The site on this target, a DUF6922 domain-containing protein from Bacteroidota, asks a binder to satisfy charged, polar and aromatic groups at once. Its helices and connecting loops present glutamates and aspartates among tyrosines, a tryptophan, arginines and amides, and any polar group covered by a binder needs a partner to replace the water it loses. The binder was a nanobody (VHH) of 120 residues, numbered here sequentially rather than by an antibody scheme. All structures and effects on binding were computed, not measured.

Target sequence: MFWDQRYDDIDWTNGYRSIIARVIERGNQEDWEEMLHFYGRPKVVNALKNEIKYLPDYAIEDVCSYFNLRKEQLLCYNRKQLRKGHWI

Starting nanobody: QVQLQESGGGLVQPGGSLRLSCAASGSVSSKNTMGWYRQTPGNQRELVATITSSRYTDYADSLKGRFTISRENAENTVYLQMNSLKPEDTAIYYCKYPHKERGSRLQQYWGQGTQVTVSS

Computed backbone of the complex, before any changes:
Amino acid sequence: MFWDQRYDDIDWTNGYRSIIARVIERGNQEDWEEMLHFYGRPKVVNALKNEIKYLPDYAIEDVCSYFNLRKEQLLCYNRKQLRKGHWI
Amino acid sequence: QVQLQESGGGLVQPGGSLRLSCAASGSVSSKNTMGWYRQTPGNQRELVATITSSRYTDYADSLKGRFTISRENAENTVYLQMNSLKPEDTAIYYCKYPHKERGSRLQQYWGQGTQVTVSS
């Protein structure tokens, strides 16, 4: 099981990350509640802080509002700030 | 549009208990996560607890074991049982109701708050 996922790590590892990101970007209230029920708040918050590499600006605002987080706690926000500083 | 009515705050001695309630009315969903937050002067609101419509709960780590969130789904009402209260629990307690429609930004409805004061 873990062995099989290693050879498809990008898809398996990003499965829940991609679902969470899509729910945040496009989901309605029922989708958000299902996400929280299925994954739990701790897993969703950890993915936002440390794993999800991109969200559009409006989605960053929404998750910060929803989870009471600062933008600077999010991986995707910090990556955008590095690009604004013209890192290559 | 959602209206939230909080109640149950007040003055209590250290070691005492209070039960807060929050009723959501208006355009409420049958599936909705609700929560409690608190705020002291000069600070941001901090999470206390959340509960889903299926009663999955989440708590701030510092409050685990003393506070219990629960709900009555038929009435869209959530409760916060606060036991073993300490002076540092003094704050305004706010109920939150998030709302998201497809194609729209996330909106969050907040109650007016209910004051909890723990003092001898």
């Amino acid at each position: 099981m873990f062995w099989d996922q290693r050879y498809d790590d990008i898809d398996w590892t990003n499965g829940y990350r991609s679902i969470i990101a899509r729910v945040i970007e496009r989901g309605n209230q029922e989708d958000w509640e299902e996400m929280l029920h299925f994954y739990g708040r701790p897993k969703v918050v950890n993915a936002l802080k440390n794993e999800i590499k991109y969200l559009p600006d409006y989605a960053i605002e929404d998750v910060c509002s929803y989870f009471n987080l600062r933008k600077e706690q999010l991986l995707c926000y910090n990556r955008k700030q590095l690009r604004k500083g013209h890192w290559i | 549009q959602v209206q939230l009515q909080e109640s149950g705050g007040g003055l209590v001695q250290p070691g005492g208990s209070l039960r807060l309630s929050c009723a959501a009315s208006g355009s409420v969903s049958s599936k909705n996560t609700m929560g409690w937050y608190r705020q002291t002067p000069g600070n941001q609101r901090e999470l206390v607890a959340t509960i889903t419509s299926s009663r999955y709960t989440d708590y701030a780590d510092s409050l685990k074991g003393r506070f219990t969130i629960s709900r009555e789904n038929a009435e869209n009402t959530v409760y916060l049982q606060m036991n073993s209260l300490k002076p540092e629990d003094t704050a305004i307690y706010y109920c939150k109701y998030p709302h998201k429609e497809r194609g729209s930004r996330l909106q969050q409805y907040w109650g007016q708050g209910t004051q909890v004061t723990v003092s001898s």

In the starting model, CDR1 and CDR2 lay along the target from Glu30 to Arg41, framework residues met target Asn68, and CDR3 spanned target Gly27 to Gln29 and the helix bearing Asp62, Ser65 and Tyr66. Each trial made one change to the template, the best design up to that point. Changes are named by their position in the binder.

Trial 1 made the change Y56A in CDR2, where the tyrosine rested against target Gly40. The variant ranked about level with the template and was not kept. Ala56 had no persistent contact with the target, while binder Asn32 came to lie against target Gln29. The ring apparently contributed little in this pose, or its loss was offset elsewhere.

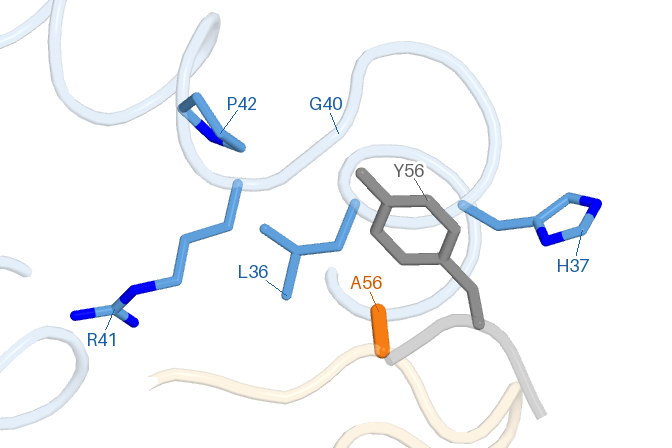
Y56A near target Leu36, His37, Gly40, Arg41 and Pro42, with the old side chain in gray, the new one in orange and target residues in blue. Here and below, any dashes link polar atoms that lie close in one sampled model; the text goes by what most predictions agree on, which may be fewer bonds.

Trial 2 introduced Q108N in CDR3. The glutamine lay against target Ser65 and hydrogen-bonded to both its side chain and its backbone. The variant was a better predicted binder and became the template. Asn108 kept only the side-chain bond, but binder Leu106 now also packed against Ser65. An amide shorter by one methylene may have let the neighbouring leucine settle closer to the helix.

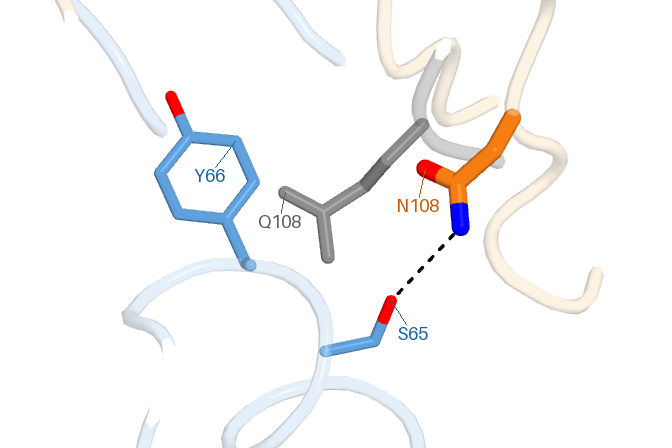
Q108N beside target Ser65 and Tyr66.

Trial 3 tested L106H at that CDR3 leucine, which packed against target Asp62, Ser65 and Tyr66 and hydrogen-bonded to Asp62 through its backbone. The change was computed to be strongly unfavorable and was discarded. No reliable bound structure emerged, so contacts could not be assigned. A flat, polar imidazole is plausibly a poor substitute for a branched hydrocarbon pressed against a helix.

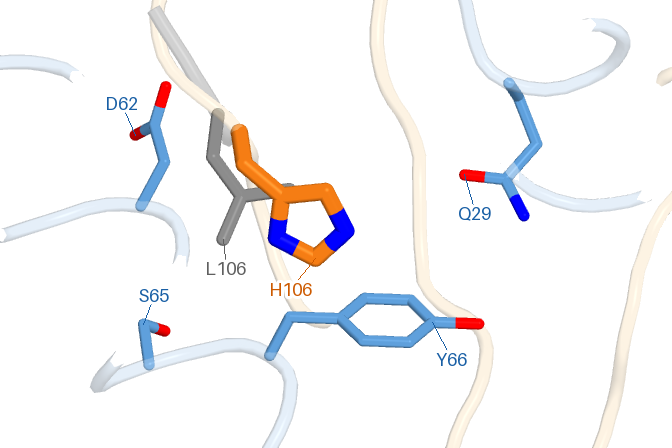
L106H with target Gln29, Asp62, Ser65 and Tyr66.

Trial 4 returned to CDR2 with Y56F. In the current template, Tyr56 lay across target Gly40, Arg41 and Pro42 and hydrogen-bonded to the Arg41 backbone. The variant ranked lower, and tyrosine stayed. Phe56 packed against target His37 instead, and binder Lys31 lost its salt bridge to target Glu34. The hydroxyl may hold the ring in place. Since alanine had been tolerated in the earlier template, the cost may have come from a misplaced ring more than from the missing bond itself.

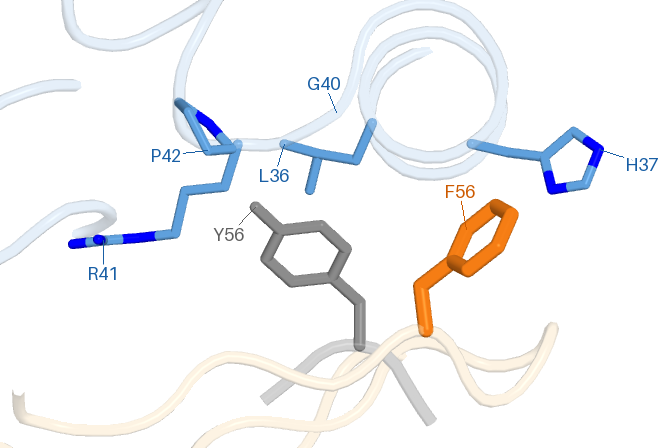
Y56F near target Leu36, His37, Gly40, Arg41 and Pro42.

In trial 5, H99E replaced a CDR3 histidine that only grazed target Gln29. The predicted effect was negative, and the change was dropped. Glu99 was just as marginal to the interface, and hydrogen bonds elsewhere were both gained and lost. The local contacts did not explain the result, although an added carboxylate could be unwelcome near so acidic a surface.

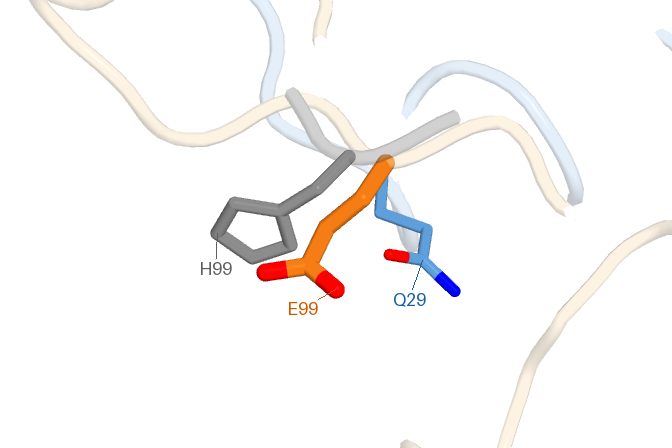
H99E beside target Gln29.

Trial 6 placed a large aromatic side chain in CDR2 with T52W, where the threonine made only glancing contact with target Glu33 and Leu36. The predicted effect was neutral, leaving the template unchanged. Trp52 reached target Arg41, Tyr66 and Phe67, but CDR1 contacts shifted: binder Lys31 lost its salt bridge to target Glu34, and binder Thr33 its backbone bond to target Glu33. The new packing seems to have been paid for by disturbing existing interactions.

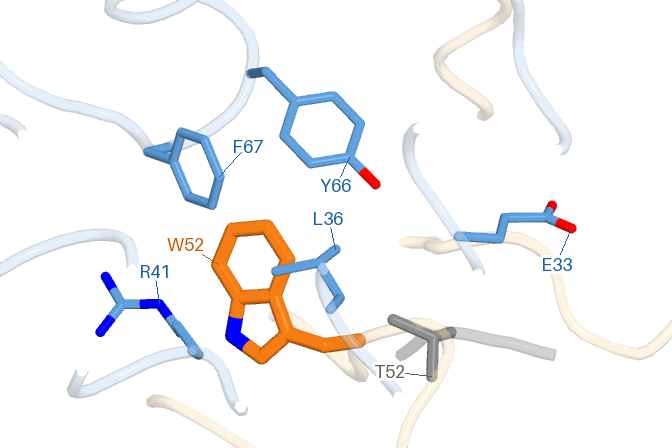
T52W among target Glu33, Leu36, Arg41, Tyr66 and Phe67.

Trial 7 examined T33R in CDR1. Binder Thr33 hydrogen-bonded to target Glu33 and Tyr66 through its side chain, and to Glu33 through its backbone as well. The variant was a poorer predicted binder and was set aside. Its placement on the target was too uncertain to interpret. Arginine could in principle pair with the glutamate, but it was probably too long for a position where a short hydroxyl-bearing side chain already linked two helices.

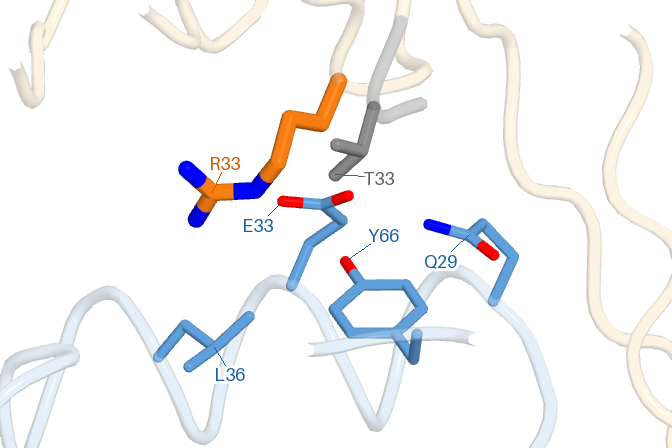
T33R with target Gln29, Glu33, Leu36 and Tyr66.

Trial 8 made L106D, again replacing the CDR3 leucine that covered target Asp62, Ser65 and Tyr66. This variant ranked far lower, so leucine was retained. The prediction did not settle on a credible complex. Aspartate would remove nonpolar surface and put a negative charge beside Asp62. Repulsion may have contributed, but the similar result with histidine points to loss of hydrophobic packing as the shared cause.

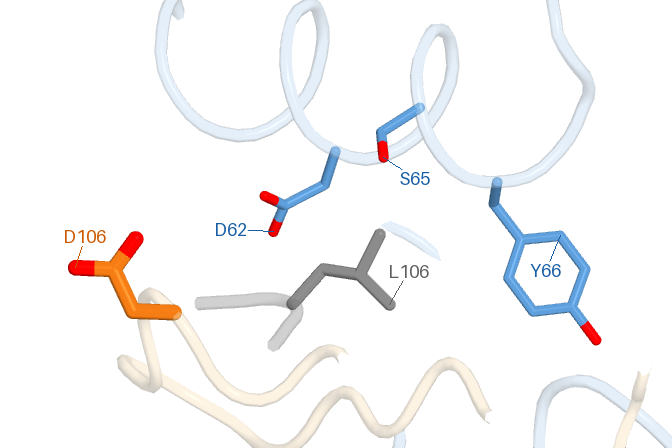
L106D, laid onto the earlier design's pose, with target Asp62, Ser65 and Tyr66.

In trial 9, K100T shortened a CDR3 lysine that packed against target Asn28 and Trp32, hydrogen-bonded to the Gly27 backbone, and paired backbone to backbone with Gln29. The predicted effect was strongly negative, and the template stood. No dependable binding geometry was obtained. Threonine lacks both the reach and the positive charge of lysine, and its branching near the main chain might also disturb the backbone pairing. This trial could not separate those possibilities.

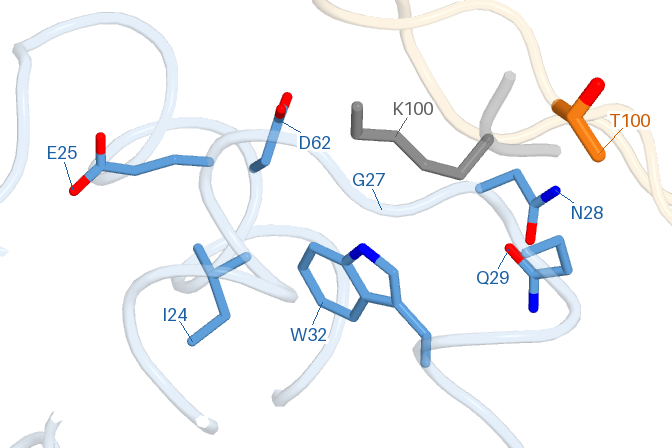
K100T with target residues including Gly27, Asn28, Gln29, Trp32 and Asp62.

Trial 10 introduced P98F in CDR3, where the proline lay against target Tyr66. The variant was a far better predicted binder and was adopted as the template. Phe98 covered both Ser65 and Tyr66 of the target. CDR1 also rearranged, with binder Lys31 and Thr33 gaining contacts to target Gln29 while giving up some with Glu33 and Glu34. A larger nonpolar side chain probably made better use of the tyrosine's surface, and removing proline's constraint on the backbone may also have helped.

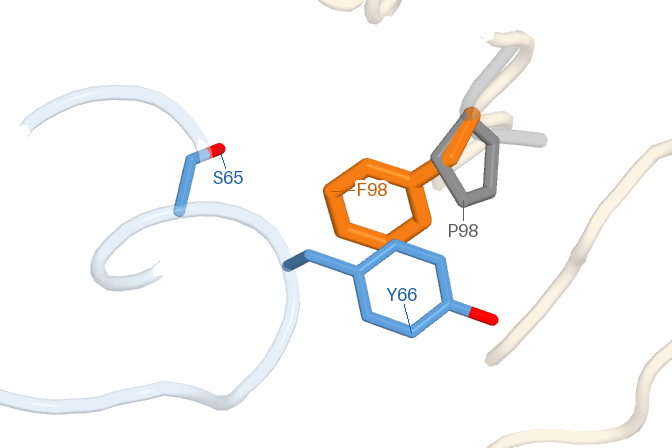
P98F against target Ser65 and Tyr66.

Trial 11 tested T52S, removing a methyl group from the CDR2 threonine, which now packed against target Glu33. The change was computed to be unfavorable and was not carried forward. Ser52 still touched Glu33, but binder Thr33 lost its hold on target Tyr66 and binder Ser54 lost its backbone bond to Glu33, although new polar contacts appeared elsewhere. The methyl group may help to position these neighbours.

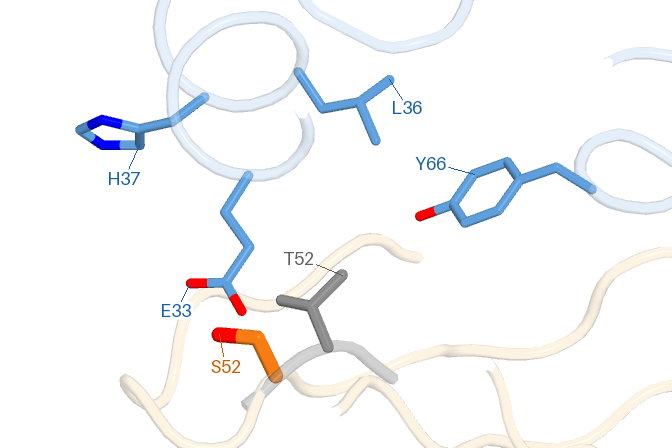
T52S near target Glu33, Leu36, His37 and Tyr66.

In trial 12, T52I put a larger, wholly nonpolar side chain at the same contact with target Glu33. The variant ranked lower and was rejected. Ile52 also packed against Glu33, and no other contact changed, so the contacts offered no explanation. One possibility is that a hydroxyl suits the surroundings of a carboxylate better than extra hydrocarbon does.

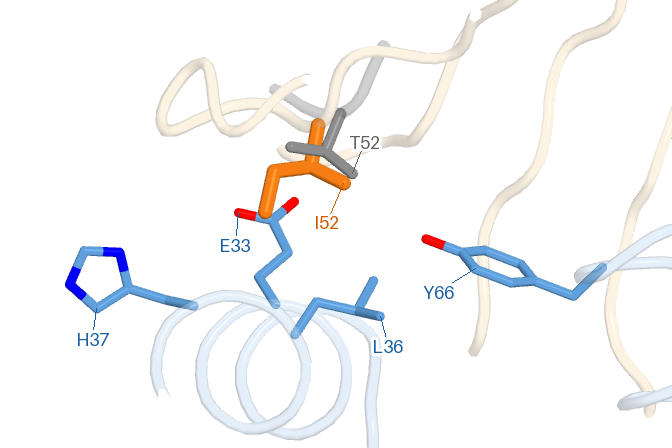
T52I near target Glu33, Leu36, His37 and Tyr66.

Trial 13 made F98M, replacing the recently introduced CDR3 ring that covered target Ser65 and Tyr66. The predicted effect was positive, and this variant became the template. Met98 packed only against Tyr66, but binder Lys96 gained a hydrogen bond to the target Ser65 backbone, binder Lys100 a salt bridge to target Asp62, and framework Leu47 a contact with target Asn68. An aromatic ring was evidently not required. Flexible methionine may have preserved the nonpolar contact while leaving its neighbours room to approach.

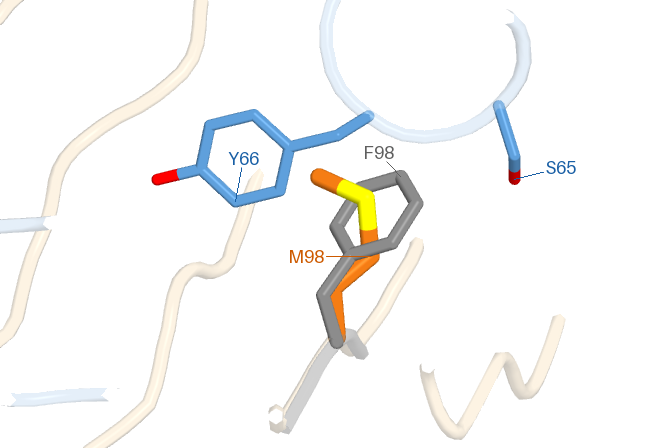
F98M beside target Ser65 and Tyr66.

Trial 14 reversed a charge in CDR3 with E101R, at a glutamate that scarcely reached target Gly27 and Asn28. The variant was a comparable predicted binder and was not kept. Arg101 remained equally peripheral, and binder Arg105 lost its packing against target Asp62. Indifference to charge reversal suggests that this side chain faced mostly solvent.

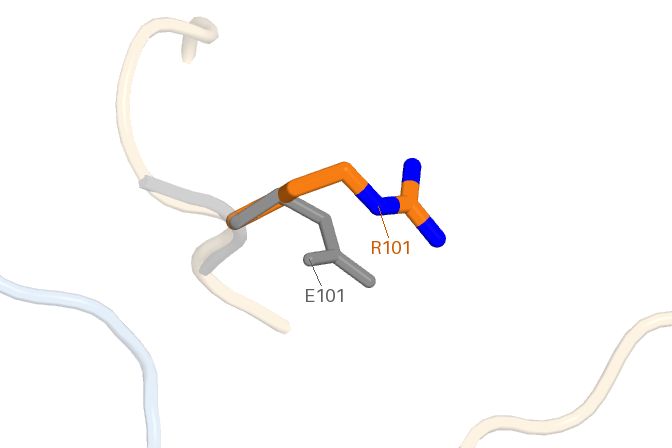
E101R, with no target residue close enough to be drawn.

Trial 15 introduced T52V, exchanging the hydroxyl of the threonine next to target Glu33 for a methyl group. The result was a poorer predicted binder, and threonine remained. Val52 kept the packing, but backbone bonds from binder Asn32 to target Gln29 and from binder Ser54 to Glu33 were lost, while other polar contacts formed. Together with serine and isoleucine, this suggests that both hydroxyl and methyl matter for a small residue here. Tryptophan, tested on an earlier template, may have compensated by reaching a different patch.

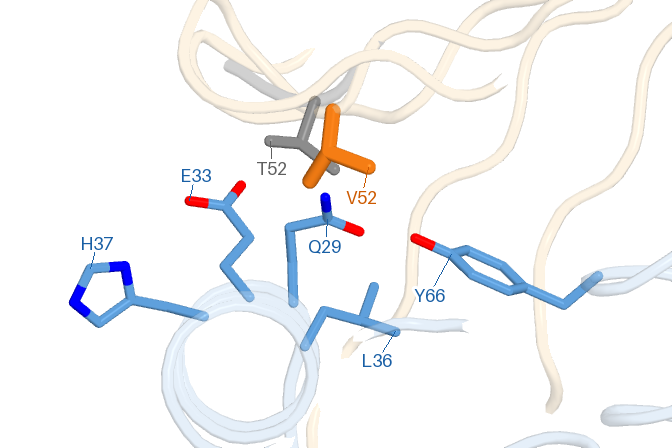
T52V near target Gln29, Glu33, Leu36, His37 and Tyr66.

In trial 16, E101I made the CDR3 glutamate at the fringe of target Gly27 and Asn28 hydrophobic. The ranking was essentially unchanged, and the template was retained. Ile101 merely brushed Gly27, and binder Arg105 again lost its packing against target Asp62. As with arginine, the side chain was probably too far from the target to matter.

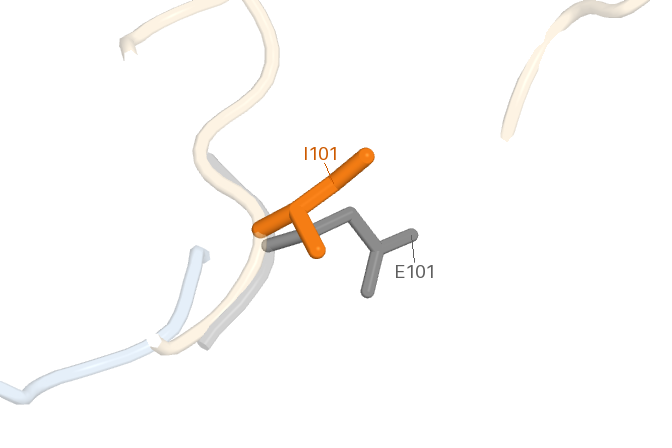
E101I, with no target residue close enough to be drawn.

The best design overall came from trial 13. It differed from the start by Q108N and P98M, the latter reached through phenylalanine. It was a far better predicted binder than the starting nanobody, and its interface was modelled with confidence.

Final nanobody: QVQLQESGGGLVQPGGSLRLSCAASGSVSSKNTMGWYRQTPGNQRELVATITSSRYTDYADSLKGRFTISRENAENTVYLQMNSLKPEDTAIYYCKYMHKERGSRLQNYWGQGTQVTVSS

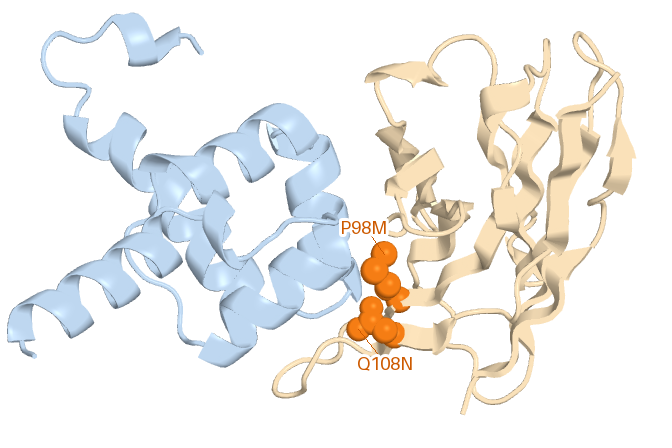
The whole final complex, with the target in pale blue, the binder in pale orange and the side chains that differ from the start as orange spheres.

The predictions favored a binder that covers the target's Asp62, Ser65 and Tyr66 with nonpolar CDR3 side chains and surrounds them with well-placed polar groups. That meant leucine at binder position 106, methionine or, less favorably, phenylalanine in place of proline at 98, and the shorter amide of asparagine at 108 for bonding to Ser65. They also favored the long, cationic binder Lys100, which lay against target Asn28 and Trp32 and paired with Asp62. Binder Arg102 and Arg105 formed salt bridges to target Asp31 and Asp62, and binder Asp58 to target Arg41, but these positions were not varied.

Around target Gln29, Glu33 and Tyr66, the predictions favored compact threonines at binder positions 33 and 52, and near target Arg41 they preferred tyrosine to phenylalanine at binder position 56. Binder position 101 tolerated acidic, basic and hydrophobic residues alike. The changes to avoid, on the computed evidence, were above all a polar or charged residue at 106 and threonine at 100, followed by arginine at 33, glutamate at 99, and serine, valine or isoleucine at 52.